The surface that this binder covered was largely helical, with exposed hydrophobic side chains flanked by charged and polar ones. It belonged to a sister chromatid cohesion protein, PDS5-like, from rosids, and the sequence may represent a single domain.

Target: MAPSSSSFARPLAVQLKLVGNGLLNAPSCVDELLALLNDAEDLLANVDQGQSIPRLDSLLPVMKALIADSLLKHSVEGVRVSVAYCLSEIMRISAPEEPYNDDQMKVIFELIVESFSKLSQASTQFYEKTLSILETVARVKACLLMLDLKCDTLVVQMFQNFWAFIRSDPTDDVLWAVEQIMTDILSE

The starting design was a 65-residue minibinder: MSEKEKKYAKFIIKYLRKLFRILEKKGKISEEAIEFFMKRVEGYDNLNDLIDFIIWFFDKLMKKK

All structures and outcomes here were computed, with a predicted interface rather than an assay deciding each comparison.

The binder's first helix ran from target Asp169, past Ile166, Trp163 and Leu186, to Asp152. Its third helix faced target Arg167, Trp163, Gln160 and Val156. Mutations always refer to the binder, and the starting design was the initial lead.

As far as predicted binding went, Lys18 to His with Asp52 to Pro was detrimental. Lys18 had rested against target Leu186, and Asp52 had formed a salt bridge with target Arg167. The variant could not be placed reliably. Proline removes the charge and can disturb a helix, a plausible cause, although the mutations were not separated.

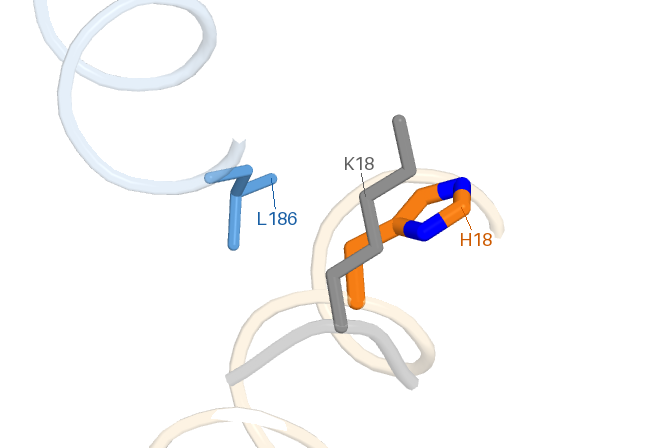
Lys18 to His beside target Leu186, with the old side chain gray, the new one orange and target residues blue. Only one of the repeated predictions is pictured each time, with dashes for its possible hydrogen bonds; only those that persist from model to model count as bonds in the text.

With Lys4 to Tyr and Ile55 to His, modelled binding deteriorated. Lys4 had paired with target Asp169, while Ile55 had only grazed target Gln160, Ala164 and Arg167. No dependable pose emerged, so the missing charge and the new polar ring both remained suspects.

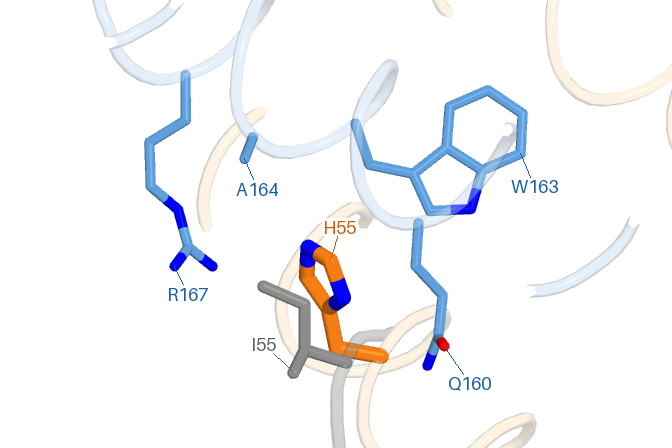
Ile55 to His with target Gln160, Trp163, Ala164 and Arg167.

The binding outlook for Ile12 to Glu was likely negative. Isoleucine had nestled against target Trp163 and Ile166, and the variant's position was uncertain. A carboxylate is costly to strip of water, which probably made it a poor fit for this hydrophobic patch.

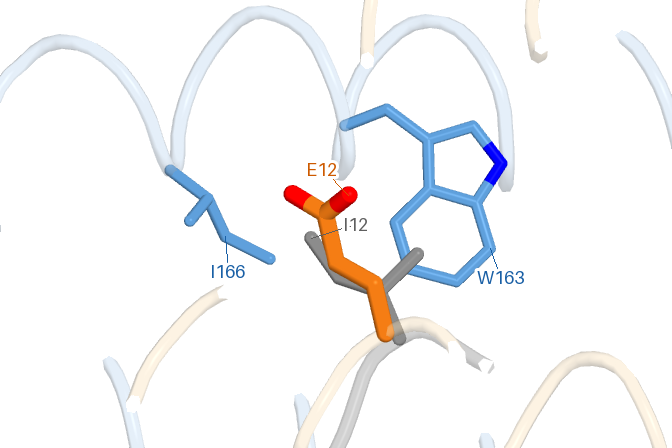
Ile12 to Glu with target Trp163 and Ile166.

Lys18 to Leu with Lys26 to Gln was predicted to be neutral. Leucine covered target Leu186 as the hydrocarbon part of lysine had. Gln26 gave up the salt bridge to target Asp152 and only brushed it. Either neither lysine mattered much, or the effects cancelled.

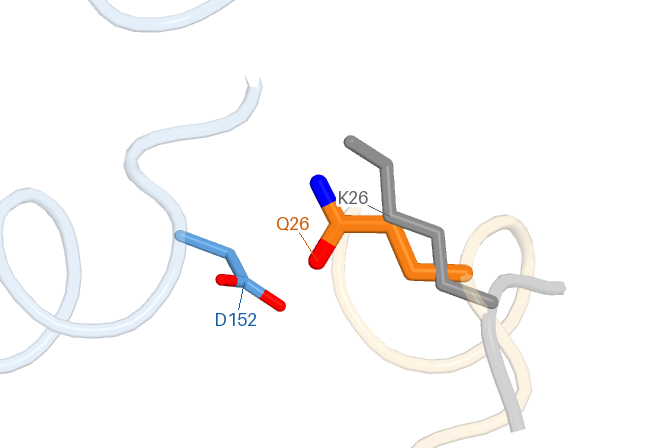
Lys26 to Gln beside target Asp152.

Computed binding fell with Asn48 to Ala and Ile54 to Phe. Asn48 had made only slight contact with target Arg167, whereas Ile54 had leaned on target Trp163. The larger ring may have crowded the tryptophan, but without a trustworthy pose this remained a guess.

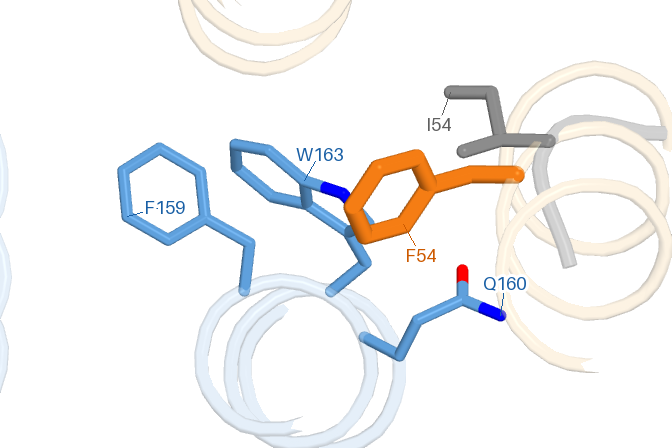
Ile54 to Phe, laid onto the earlier design's pose, with target Phe159, Gln160 and Trp163.

For Ile51 to Thr, the predicted effect on binding was positive. Isoleucine had lain against target Trp163 and Arg167. Threonine, similarly branched but carrying a hydroxyl, stayed against Arg167 and added a hydrogen bond to it. Binder Lys4 and Tyr8 also settled against target Asp169. A small polar group seemed to suit this border between ring and charge, and the variant became the current lead.

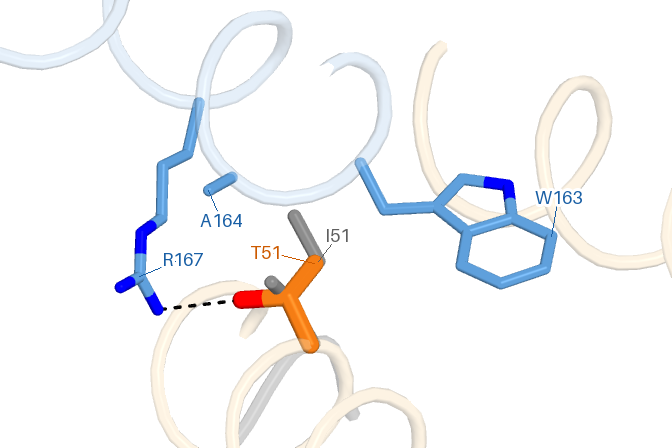
Ile51 to Thr with target Trp163, Ala164 and Arg167.

Tyr15 to Thr with Phe58 to Ala was expected to be strongly beneficial. Tyr15 had reached across target Met182 and Leu186 to hydrogen-bond with Glu179 and Thr183. Threonine kept the hydrophobic contacts and bonded to target Trp163 instead. Ala58 still touched target Gln160 but relinquished Val156, which binder Leu19 now reached. Binder Lys28 gained a salt bridge to target Asp152, though Thr51 lost its hydrogen bond. Removing the bulky rings may have let the helices seat better, and both mutations were carried forward.

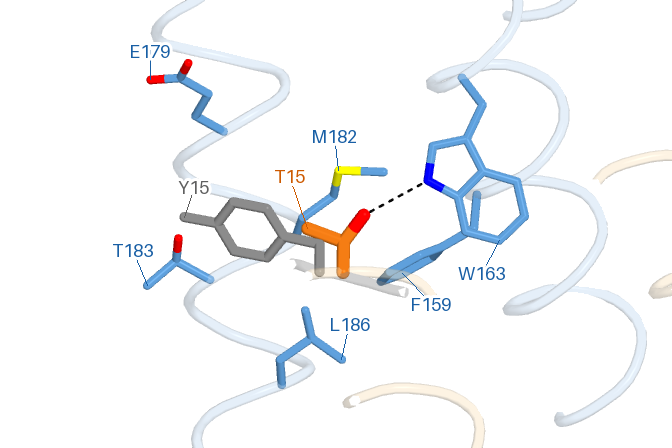
Tyr15 to Thr with target Phe159, Trp163, Glu179, Met182, Thr183 and Leu186.

Modelled binding improved greatly over the current lead with Leu16 to Gly and Lys28 to Arg. Leu16 had pressed on target Trp163, which glycine scarcely reached, and Arg28, in a loop, preserved the salt bridge to target Asp152. The contacts did not explain so large a gain, particularly as glycine usually destabilizes helices. Extra room beside the tryptophan was one possibility. Both mutations entered the lead.

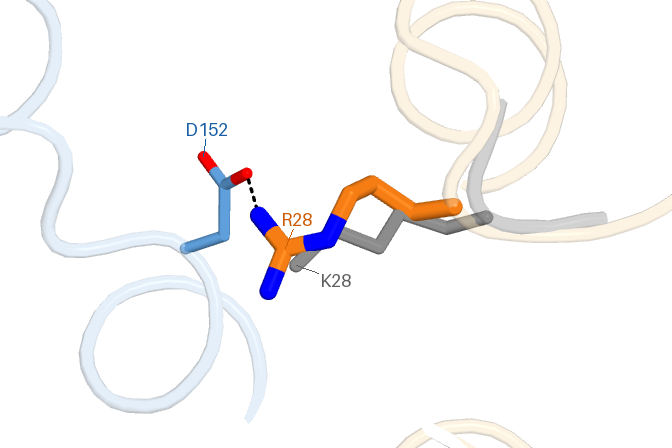
Lys28 to Arg beside target Asp152.

The outlook for Tyr8 to His was likely neutral. Like tyrosine, histidine lay against target Ile166 and Asp169 and hydrogen-bonded to the aspartate. Either polar ring apparently served, and the lead kept Tyr8.

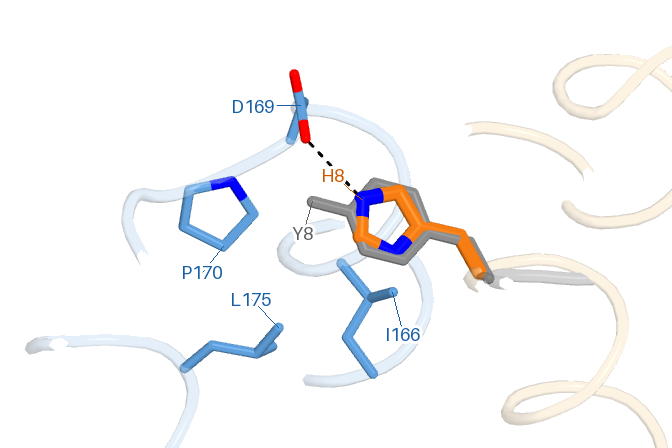
Tyr8 to His with target Ile166, Asp169, Pro170 and Leu175.

As for predicted binding, Phe11 to Leu made little difference. Leucine retained phenylalanine's contacts with target Ile166 and Glu179 but lost Met182. An aromatic ring therefore seemed dispensable here, though Phe11 stayed in the lead.

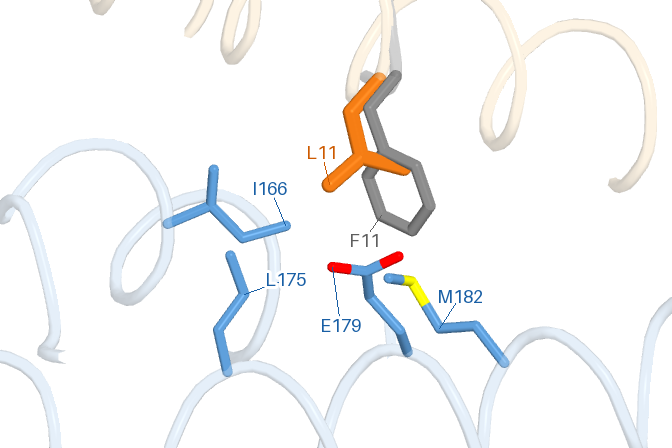
Phe11 to Leu with target Ile166, Leu175, Glu179 and Met182.

With Thr51 to Glu and Met62 to Ala, computed binding deteriorated sharply. Glu51 formed a salt bridge with target Arg167 but lost the contact with Trp163 that threonine made in the current lead. Met62 had spanned target Asp152, Thr153 and Val156, whereas alanine only skimmed Thr153. Binder Ile12 also left target Ile166. The new charge pair apparently could not offset the lost packing.

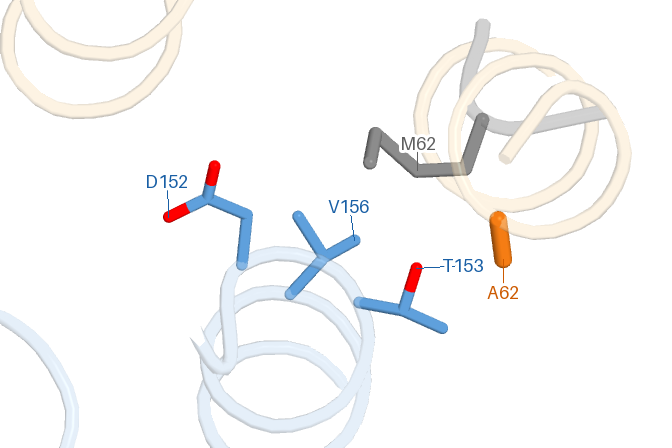
Met62 to Ala with target Asp152, Thr153 and Val156.

The forecast for Ile55 to Ser with Met62 to Val was negative. Serine kept the backbone hydrogen bond with target Gln160 but lost isoleucine's packing against Gln160, Trp163 and Ala164. Val62 held target Thr153 and Val156, trading Asp152 for Gln157. Binder Asp59 gained a hydrogen bond to Gln160, yet the smaller side chains probably covered too little surface.

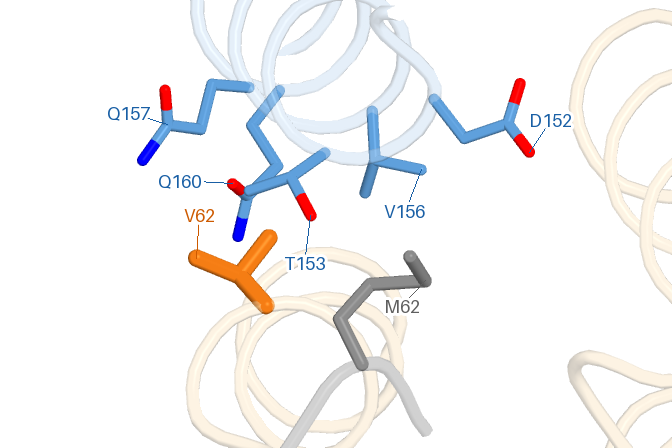
Met62 to Val with target Asp152, Thr153, Val156, Gln157 and Gln160.

Gly16 to Asp with Ile54 to Leu was predicted to be highly detrimental. Where glycine had left space, aspartate touched target Trp163 and hydrogen-bonded to it, while binder Thr15 lost its own bond to that ring. Leu54 contacted the tryptophan as isoleucine had. Elsewhere, binder Leu19 left target Val156. A poorly hydrated charge displacing Thr15 was a reasonable explanation, although Leu54 could have contributed.

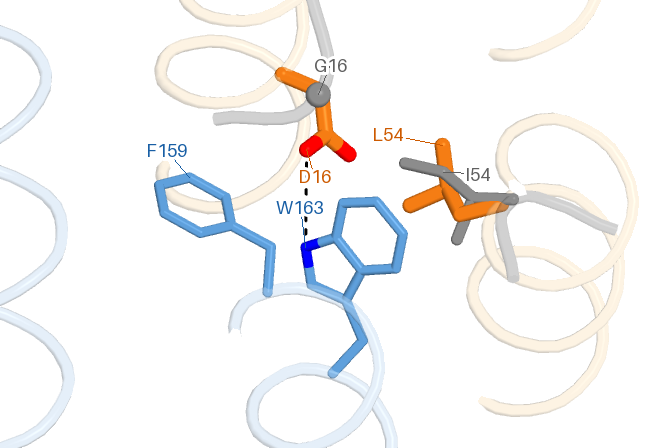
Gly16 to Asp and Ile54 to Leu with target Phe159 and Trp163.

Modelled binding declined with Thr15 to Met and Asn48 to Ser. Methionine still met target Met182 and Leu186 but had no hydroxyl to bond with Trp163. Ser48 retained the backbone hydrogen bond to target Arg167 without asparagine's packing. Either loss could have mattered.

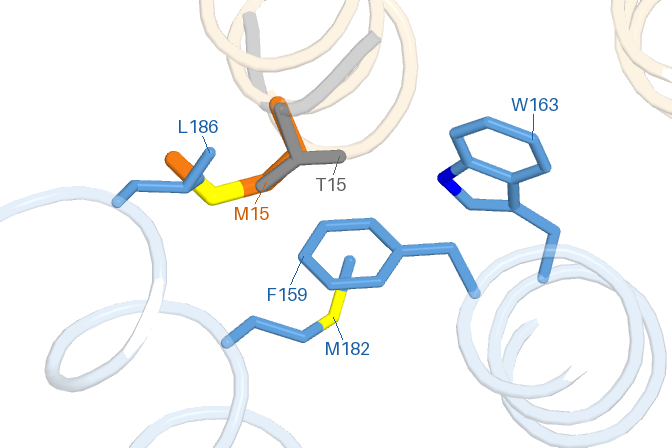
Thr15 to Met with target Phe159, Trp163, Met182 and Leu186.

For Arg28 to Met with Lys64 to Ala, the binding outlook was likely unchanged. Methionine replaced the salt bridge to target Asp152 with simple packing, and neither residue at position 64 touched the target consistently. The charge at position 28 thus appeared optional, and the current lead stood.

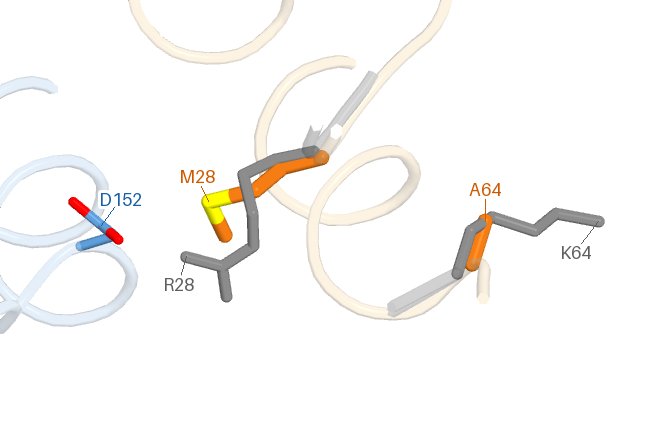
Arg28 to Met and Lys64 to Ala, with target Asp152.

The best design overall combined Tyr15 to Thr, Leu16 to Gly, Lys28 to Arg, Ile51 to Thr and Phe58 to Ala. Its modelled interface was confident, and its predicted binding far exceeded that of the start.

Final design: MSEKEKKYAKFIIKTGRKLFRILEKKGRISEEAIEFFMKRVEGYDNLNDLTDFIIWFADKLMKKK

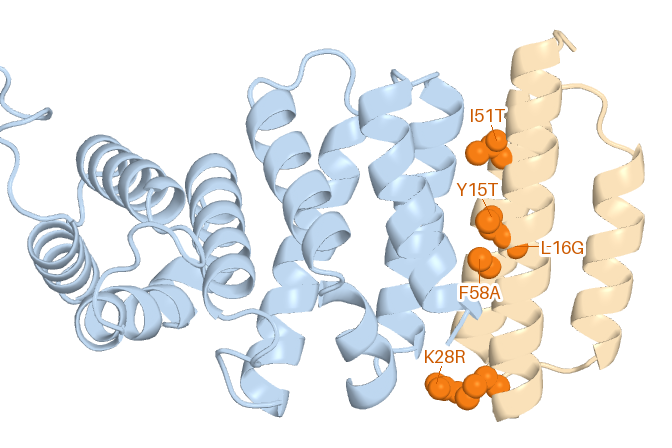
The final complex, with the target pale blue, the binder pale orange and side chains that differ from the start as orange spheres.

Taken together, the predictions favored a close, mostly hydrophobic fit around target Trp163, supplied by binder Ile12, Leu19, Ile54 and Ile55, with Met62 reaching target Thr153 and Val156. They preferred threonine at binder position 51, between target Trp163 and Arg167, and at position 15, where it hydrogen-bonded to the tryptophan. Small residues at 16 and 58 belonged to the largest gains, though neither was tested alone. Position 8 accepted either polar ring tried, and position 11 either phenylalanine or leucine.

At the edges, the favored design paired binder Lys4 with target Asp169 and binder Asp52 with target Arg167, while the salt bridges from positions 26 and 28 to target Asp152 each looked replaceable. The clearest thing to avoid was an acidic side chain at position 12. Paired mutations also cautioned against acids at 16 and 51, proline at 52, a ring at 54 or 55, and shorter side chains at 55 and 62.